# Reading a minibinder interface on a NIPSNAP family protein

The target, a NIPSNAP family protein from Sphingomonadaceae: MIHEFRRYRIKPGMLASYLDAFERLALPSAKRHMRLLAFWTSDIGDLNHVFHLWEFEDHQHRADSYAAMRAEPQYRDEFVPLALPMVEAMHSSILTPTGFSAALPLIAGR

The starting minibinder, 72 residues long: SIEIVRKLARKAVKILLKEENWQKYKPILVAVLKYYLPEFEKEINEFAEKSKKIDSKDLFLWYYQDFVETLN

Predicted structure:
């Protein structure tokens, strides 16, 4: 089991528009193919950022899941054209959950 | 360094969003990646093969930026 923690910097003034676009146009496709554990914005620190945490069985499952989401017409033709100009930078960490993380509410309650 | 390539990729995406003839830049972007990041040739070749099937400019540019910015 692996996790992916993503951090995107969003163009100043477009955070609300990005969140709306993601919820309406990306989230349905993402939920069909991937397991979203959490999605946040920053209040302090890295302003105009979105942070999101995903769960995959392994690296192959991650690759296949992204390929499936990218093939979704709503994601490909509606979300991506709208959202791409809003995203200034992307960062990702692929993470192995620790033994004690499995018992914590975020992971155990899923 | 990979950080310089990442900054160049962000700029390339912004420029190519406005480019109607964007498809001709696909092999150029791949060549630039191979030149500056030869240690990632296998990953770059896989990106190049998968990206040939992408006919949407916006999807290609998202996939390109994602690939470069998350490569480790």
């Amino acid at each position: 089991m692996i996790h992916e923690f993503r951090r995107y910097r969003i163009k100043p003034g477009m955070l609300a528009s990005y969140l709306d676009a993601f919820e309406r146009l990306a989230l349905p496709s993402a939920k069909r193919h991937m397991r979203l554990l959490a999605f946040w914005t920053s209040d302090i620190g890295d302003l105009n950022h979105v942070f999101h945490l995903w769960e995959f069985e392994d690296h192959q499952h991650r690759a296949d899941s992204y390929a499936a989401m990218r093939a979704e017409p709503q994601y490909r033709d509606e979300f991506v054209p709208l959202a791409l100009p809003m995203v200034e930078a992307m960062h990702s960490s692929i993470l192995t959950p620790t033994g004690f993380s499995a018992a914590l509410p975020l992971i155990a309650g899923r | 360094s990979i950080e310089i390539v990442r900054k160049l990729a962000r700029k390339a995406v912004k420029i190519l969003l406005k480019e109607e003839n964007w498809q001709k830049y696909k092999p150029i972007l791949v060549a630039v990646l191979k030149y500056y990041l030869p240690e990632f040739e296998k990953e770059i070749n896989e990106f190049a093969e998968k990206s040939k099937k992408i006919d949407s400019k916006d999807l290609f540019l998202w996939y390109y930026q994602d690939f470069v910015e998350t490569l480790n």

The target site combines a hydrophobic helical patch (Phe79, Val80, Pro81, Ala83, Leu84), the basic residues Arg70 and Arg76, and strands carrying Arg6, Tyr8 and Glu88 through Ser92. The binder meets it mainly through helix 4, with support from helix 1. All structures and binding effects here come from computer modelling, with nothing measured. Each candidate adds binder mutations to the best design so far and is compared with it.

## The helical patch and neighbouring strands

Q: Binder Leu17 touches target Leu84, Tyr63 rests on target Arg70, and Asp66 forms a salt bridge with target Arg6. What do L17F, Y63Q and D66Q do?

A: They are expected to reduce affinity sharply, and no reliable binding arrangement emerges. Neutralizing the salt bridge is a plausible cause, though the other mutations may contribute.

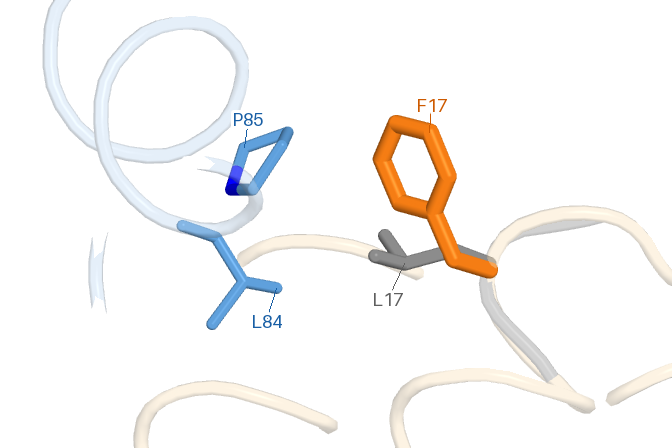
L17F overlaid on the earlier pose near target Leu84 and Pro85, with the old side chain gray, the new orange and target residues blue. Here and below, any dashes link polar atoms that lie close in one sampled model; a bond that most other predictions lack is treated as absent in the text.

Q: Binder Arg10 grazes target Glu88 and Ala89, while Asp58 meets target Pro81 and Leu61 meets target Leu84. How do R10S, D58Y and L61E fare?

A: Predicted affinity falls steeply, leaving the binder's placement uncertain. A carboxylate at position 61 may be a poor neighbour for the target's leucine.

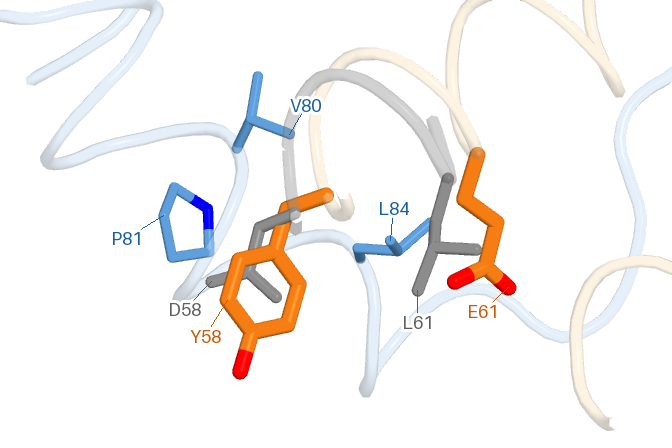
D58Y and L61E beside target Val80, Pro81 and Leu84.

Q: What follows from L59A and T70V, where binder Leu59 lies against target Arg70 and Arg76, and Thr70 against target Ser92?

A: A large reduction in affinity is expected, without a dependable pose. Alanine may fall short of the arginines, while valine gives up a hydroxyl beside a polar partner.

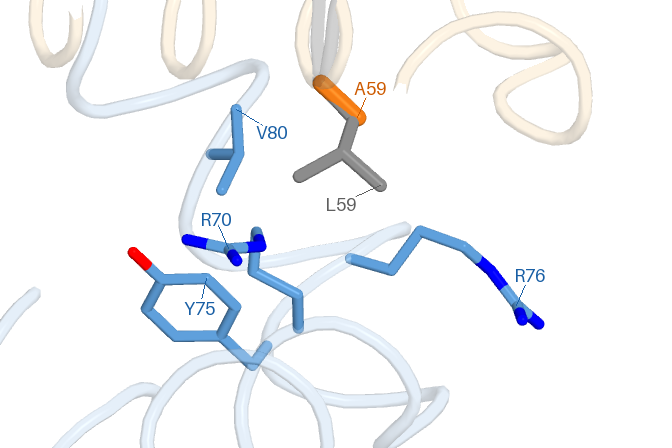
L59A overlaid on the earlier pose near target Arg70 and Arg76.

Q: Binder Glu69 contacts target Ala89 and Met90, hydrogen bonding to the latter's backbone. What if E69L accompanies R10H, at the lightly engaged binder Arg10?

A: The pair is expected to reduce affinity greatly, and its contacts are unresolved. Leucine's side chain cannot make that hydrogen bond, which may account for part of the loss.

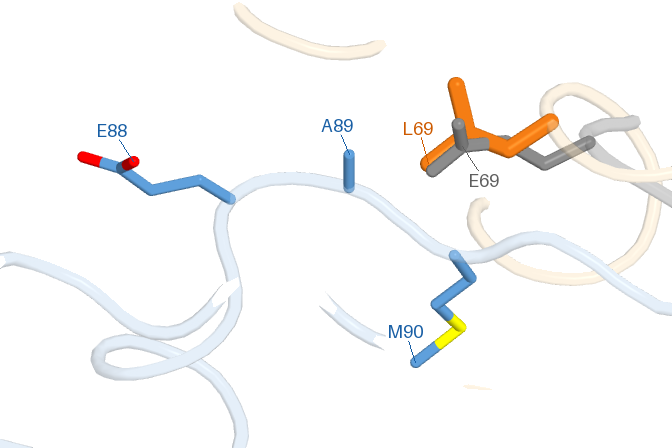
E69L beside target Glu88, Ala89 and Met90.

Q: Binder Trp62 sits among target Tyr8, Phe79, Val80, Ala83, Leu84, Val87 and Met90. What happens with W62E plus D58E, next to target Pro81?

A: Modelled affinity drops heavily, with no convincing complex. The likely cause is the exchange of a large aromatic ring for a charge in a hydrophobic pocket.

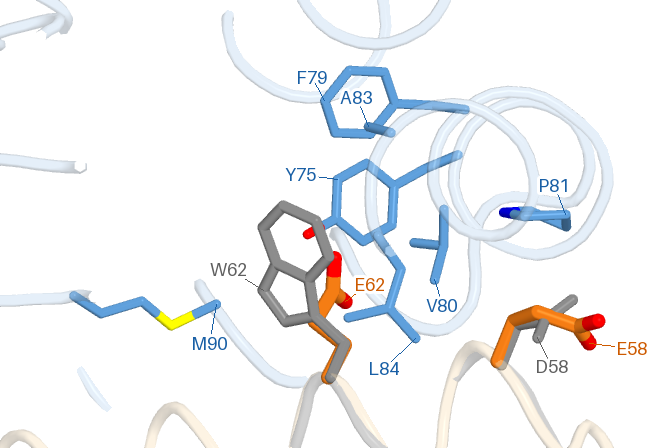
W62E and D58E overlaid on the earlier pose near target Phe79, Val80, Pro81 and Leu84.

Q: Binder Leu61, Tyr63 and Thr70 touch target Leu84, Arg70 and Ser92, respectively. What is the effect of L61V, Y63F and T70R?

A: Much weaker binding is predicted, and the pose is unclear. Arginine at position 70 might crowd the strand or repel target Arg6, but its effect is not isolated.

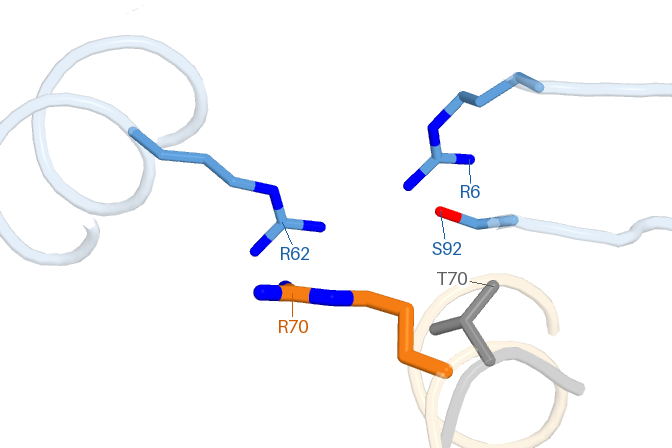
T70R overlaid on the earlier pose near target Arg6, Arg62 and Ser92.

Q: Binder Leu17 and Leu61 both contact target Leu84, and Gln65 contacts target Met90. How does a candidate with L17F, L61K and Q65I compare?

A: It is expected to bind far less well and cannot be placed reliably. Adding both bulk and charge around target Leu84 may spoil the packing there.

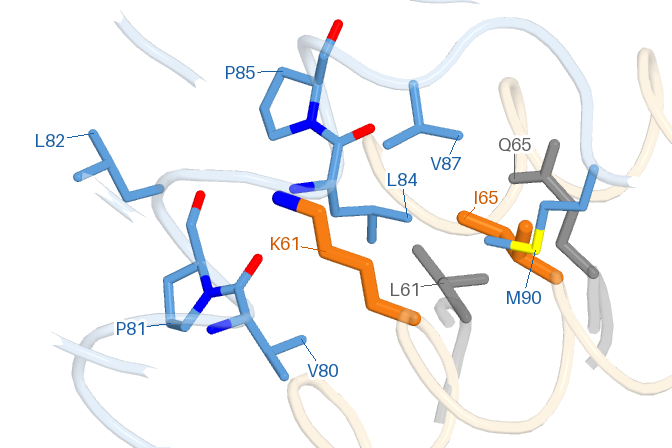
Q65I and L61K overlaid on the earlier pose near target Leu84, Val87 and Met90.

Q: Binder Leu59 meets target Arg70 and Arg76, Gln65 meets target Met90, and the terminal Asn72 brushes target Ser92. What comes of L59F, Q65N and N72D?

A: Together they are expected to reduce affinity markedly. With no trustworthy pose, contacts cannot explain why, although a rigid ring may fit poorly at position 59.

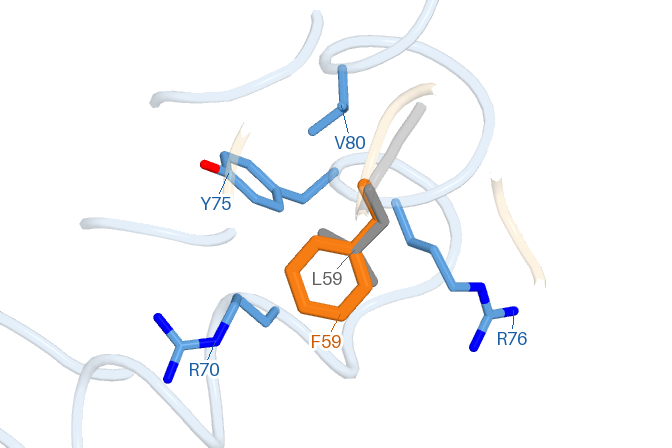
L59F overlaid on the earlier pose near target Arg70, Tyr75 and Arg76.

Q: What about V13E and Q65M, given that binder Val13 leans on target Leu84 and Gln65 on target Met90?

A: Computed affinity is far lower, and the binding geometry is uncertain. Glutamate probably suits the nonpolar contact from helix 1 poorly. The starting design remains the best so far.

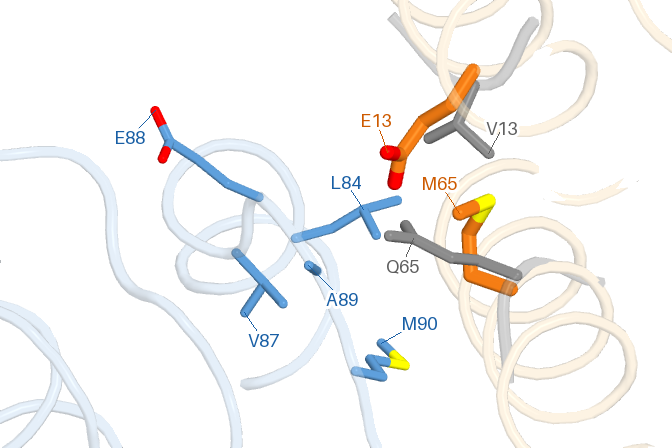
Q65M and V13E overlaid on the earlier pose near target Leu84, Val87 and Met90.

## The strand around target Met90

Q: Binder Asp58 touches target Pro81, while Glu69 touches target Ala89 and Met90 and bonds to the Met90 backbone. What do D58E and E69D do?

A: They are expected to enhance affinity, and both are carried forward. Glu58 reaches target Val80 as well as Pro81, while Asp69 keeps the backbone bond. Binder Ser56 now touches target Arg76, Gln65 trades packing on target Met90 for a bond to the target Val87 backbone, and Leu17 leaves target Leu84. Changing length while keeping charge may seat helix 4 better, though neither mutation can be credited alone.

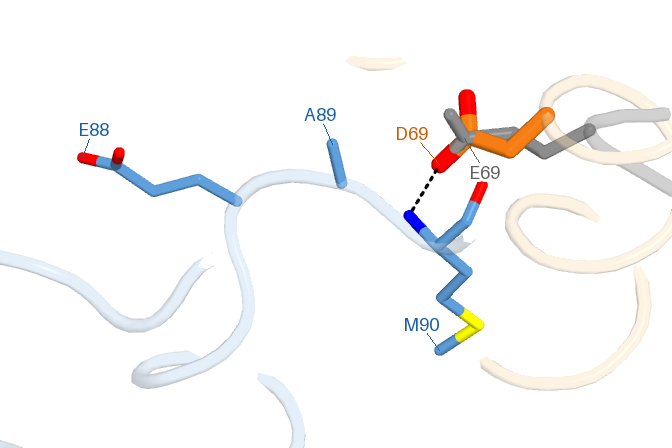
E69D beside target Glu88, Ala89 and Met90.

Q: Binder Val13 contacts target Leu84, and Thr70 now contacts target His91 and Ser92. How do V13I and T70S fare?

A: They are expected to reduce affinity and are not kept. Both new side chains only skim their partners, and binder Leu59 loses target Arg76. Looser packing seems to outweigh new contacts from binder Gln65 to the target Glu88 backbone and from Asp69 to target Ala89.

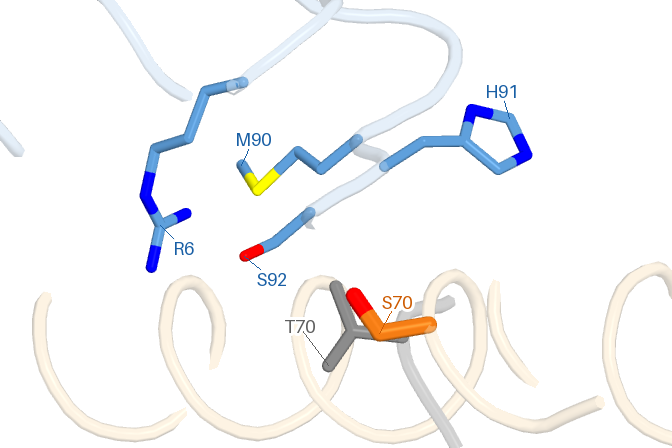
T70S beside target Arg6, Met90, His91 and Ser92.

## The target's arginines and the adjoining patch

Q: Binder Arg10 bonds to the target Glu88 backbone, loop residue Ser56 touches target Arg76, and Leu59 spans target Arg70 and Arg76. What follows from R10K, S56T and L59K?

A: A steep loss of affinity is predicted, with no settled pose. Lys59 may be repelled by the arginines, and Lys10 may miss the backbone bond.

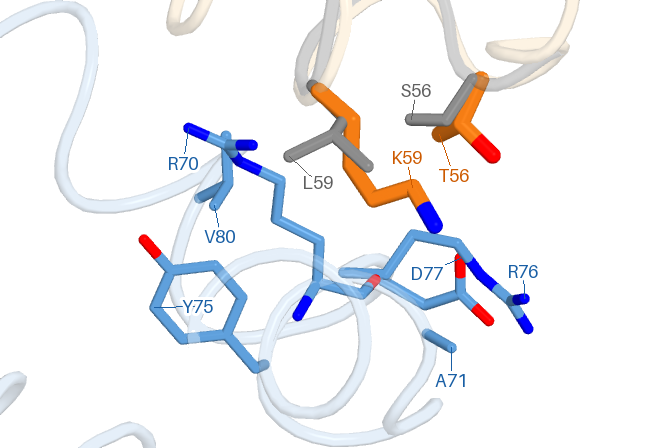
L59K and S56T overlaid on the earlier pose near target Arg70, Arg76 and Asp77.

Q: Binder Leu59 meets those same arginines, Asp66 pairs with target Arg6 and touches target Met90, and Thr70 meets target His91 and Ser92. What about L59T, D66N and T70I?

A: This combination is expected to reduce affinity severely and gives no reliable complex. Removing the charge at position 66 is again a reasonable suspect.

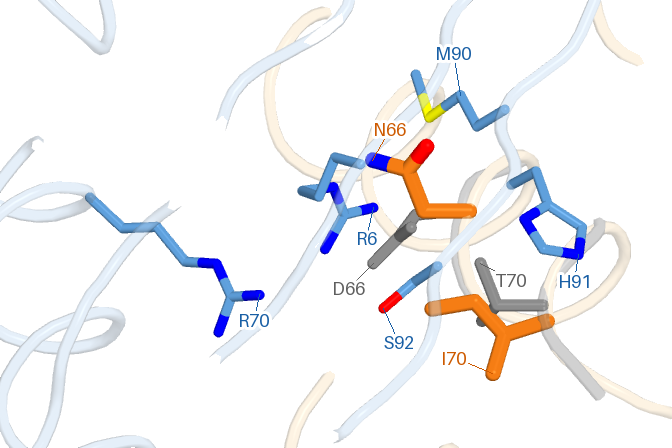
T70I and D66N overlaid on the earlier pose near target Arg6, Met90 and Ser92.

Q: Binder Ser56 touches target Arg76, Glu58 covers target Val80 and Pro81, and Leu59 lies against target Arg70 and Arg76. What results from S56N, E58Y and L59E?

A: Enhanced affinity is expected, making this the best design so far. Asn56 retains target Arg76 and hydrogen bonds to target Asp77, Tyr58 covers target Val80 and Pro81, and Glu59 meets target Arg70 and Ala71. Binder Arg10 gains a bond to the target Val87 backbone as Gln65 loses its own, and Trp62 exchanges target Tyr8 and Val87 for Arg70.

A ring on the nonpolar patch, an acid near arginine and the Asn56 bond could all help. Tyr58 also appeared in a much poorer candidate, so its companions probably matter.

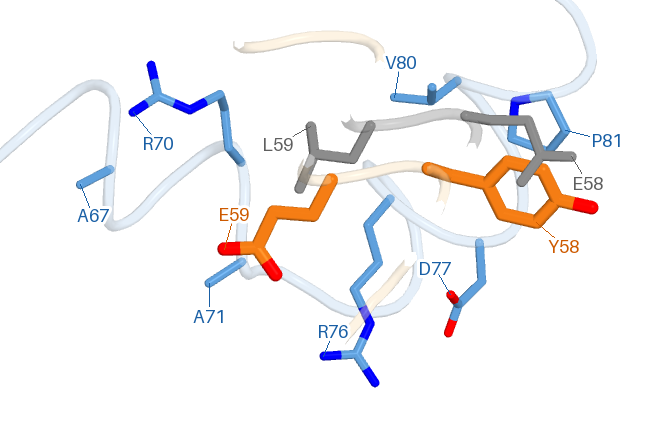
L59E and E58Y beside target Arg70, Ala71, Val80 and Pro81.

Q: Binder Glu59 contacts target Arg70 and Ala71, and Asp66 still pairs with target Arg6. What do E59D and D66K do?

A: Predicted affinity plunges, and the binder has no clear placement. Lys66 probably turns attraction to target Arg6 into repulsion, although shortening residue 59 may also cost something.

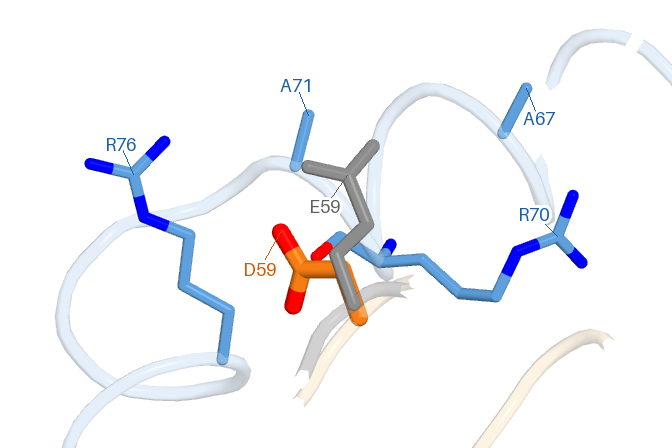
E59D overlaid on the earlier pose near target Arg70, Ala71 and Arg76.

Q: Binder Trp62 fills the hydrophobic pocket and hydrogen bonds to target Tyr75, while Glu59 adjoins target Arg70 and Ala71. How do E59Y and W62L compare?

A: They are expected to reduce affinity substantially, leaving the contacts undefined. Leucine lacks tryptophan's breadth and hydrogen bond donor, suggesting that hydrophobicity alone is insufficient, but Tyr59 may share the blame.

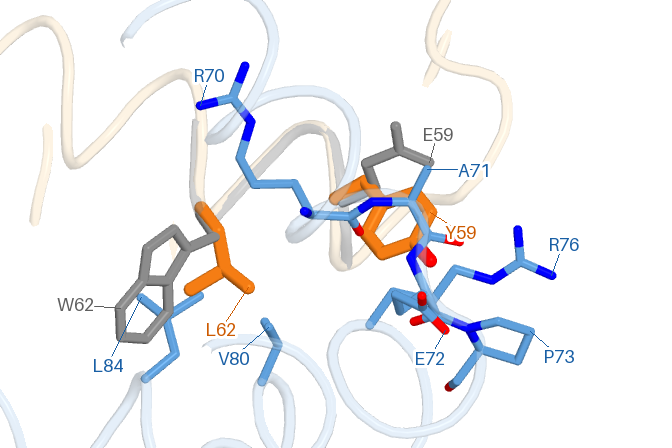
W62L and E59Y overlaid on the earlier pose near target Arg70, Ala71, Val80 and Leu84.

Q: Binder Glu59 meets target Arg70 and Ala71, Gln65 now touches target Leu84, and Asp69 bonds to the target Met90 backbone. What comes of E59D, Q65M and D69E?

A: Much lower affinity is predicted. Asp59 gains a salt bridge and a backbone hydrogen bond with target Arg70, and Met65 contacts target Val87 and Met90. However, Glu69 touches target Met90 without the backbone bond, binder Arg10 loses its bond to target Val87 and its packing on Glu88, and Trp62 leaves target Arg70. These losses may outweigh the gains.

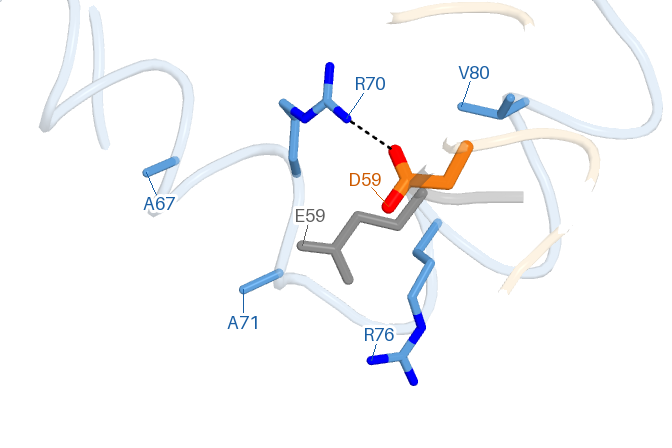
E59D beside target Arg70, Ala71 and Arg76.

Q: Binder Lys50, in helix 3, grazes target Ala63, Tyr58 covers target Val80 and Pro81, and Leu61 brushes target Leu84. What follows from K50G, Y58P and L61R?

A: A major reduction in affinity is expected, without a credible pose. Glycine and proline may destabilize their helices, while arginine brings charge toward the hydrophobic patch.

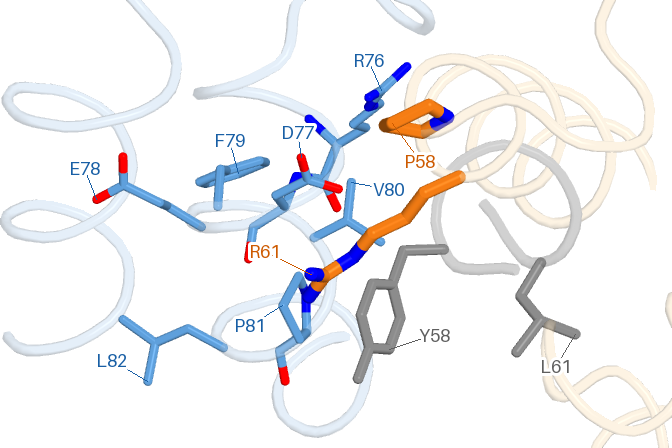
Y58P and L61R overlaid on the earlier pose near target Val80 and Pro81.

## The whole interface

The best design overall carries S56N, D58Y, L59E and E69D relative to the start, and is expected to bind far more strongly, with a confidently modelled interface.

Its sequence: SIEIVRKLARKAVKILLKEENWQKYKPILVAVLKYYLPEFEKEINEFAEKSKKIDNKYEFLWYYQDFVDTLN

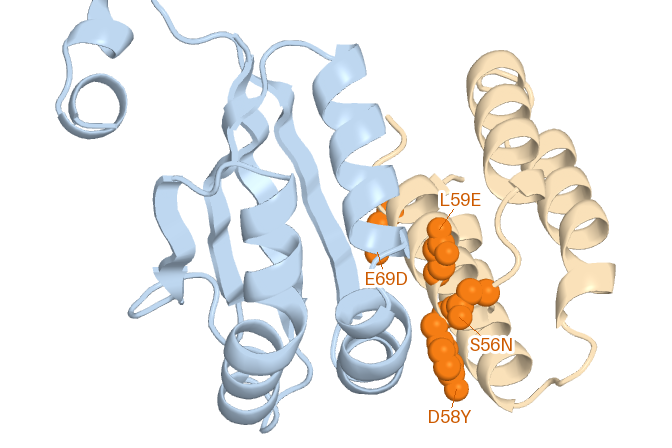
The final complex, with the target pale blue, the binder pale orange and side chains that differ from the start as orange spheres.

The predictions favor a large aromatic anchor, binder Trp62, against target Phe79, Val80, Ala83, Leu84 and Met90. Around it, binder Tyr58 covers target Val80 and Pro81, while Val13 and Gln65 meet target Leu84. Along the strands they favor short acids, with Asp66 paired to target Arg6 and Asp69 bonded to the target Met90 backbone, supported by binder Arg10's backbone bonds and the compact Thr70. Binder Glu59 and Tyr63 suit target Arg70, and the amide of Asn56 suits target Asp77.

Because mutations always came in groups, lessons about single positions remain inferences. The predictions argue against shrinking the binder's tryptophan, neutralizing or reversing the charge at 66, placing charges at 13 or 61 or lysine at 59, and putting glycine or proline into the helices.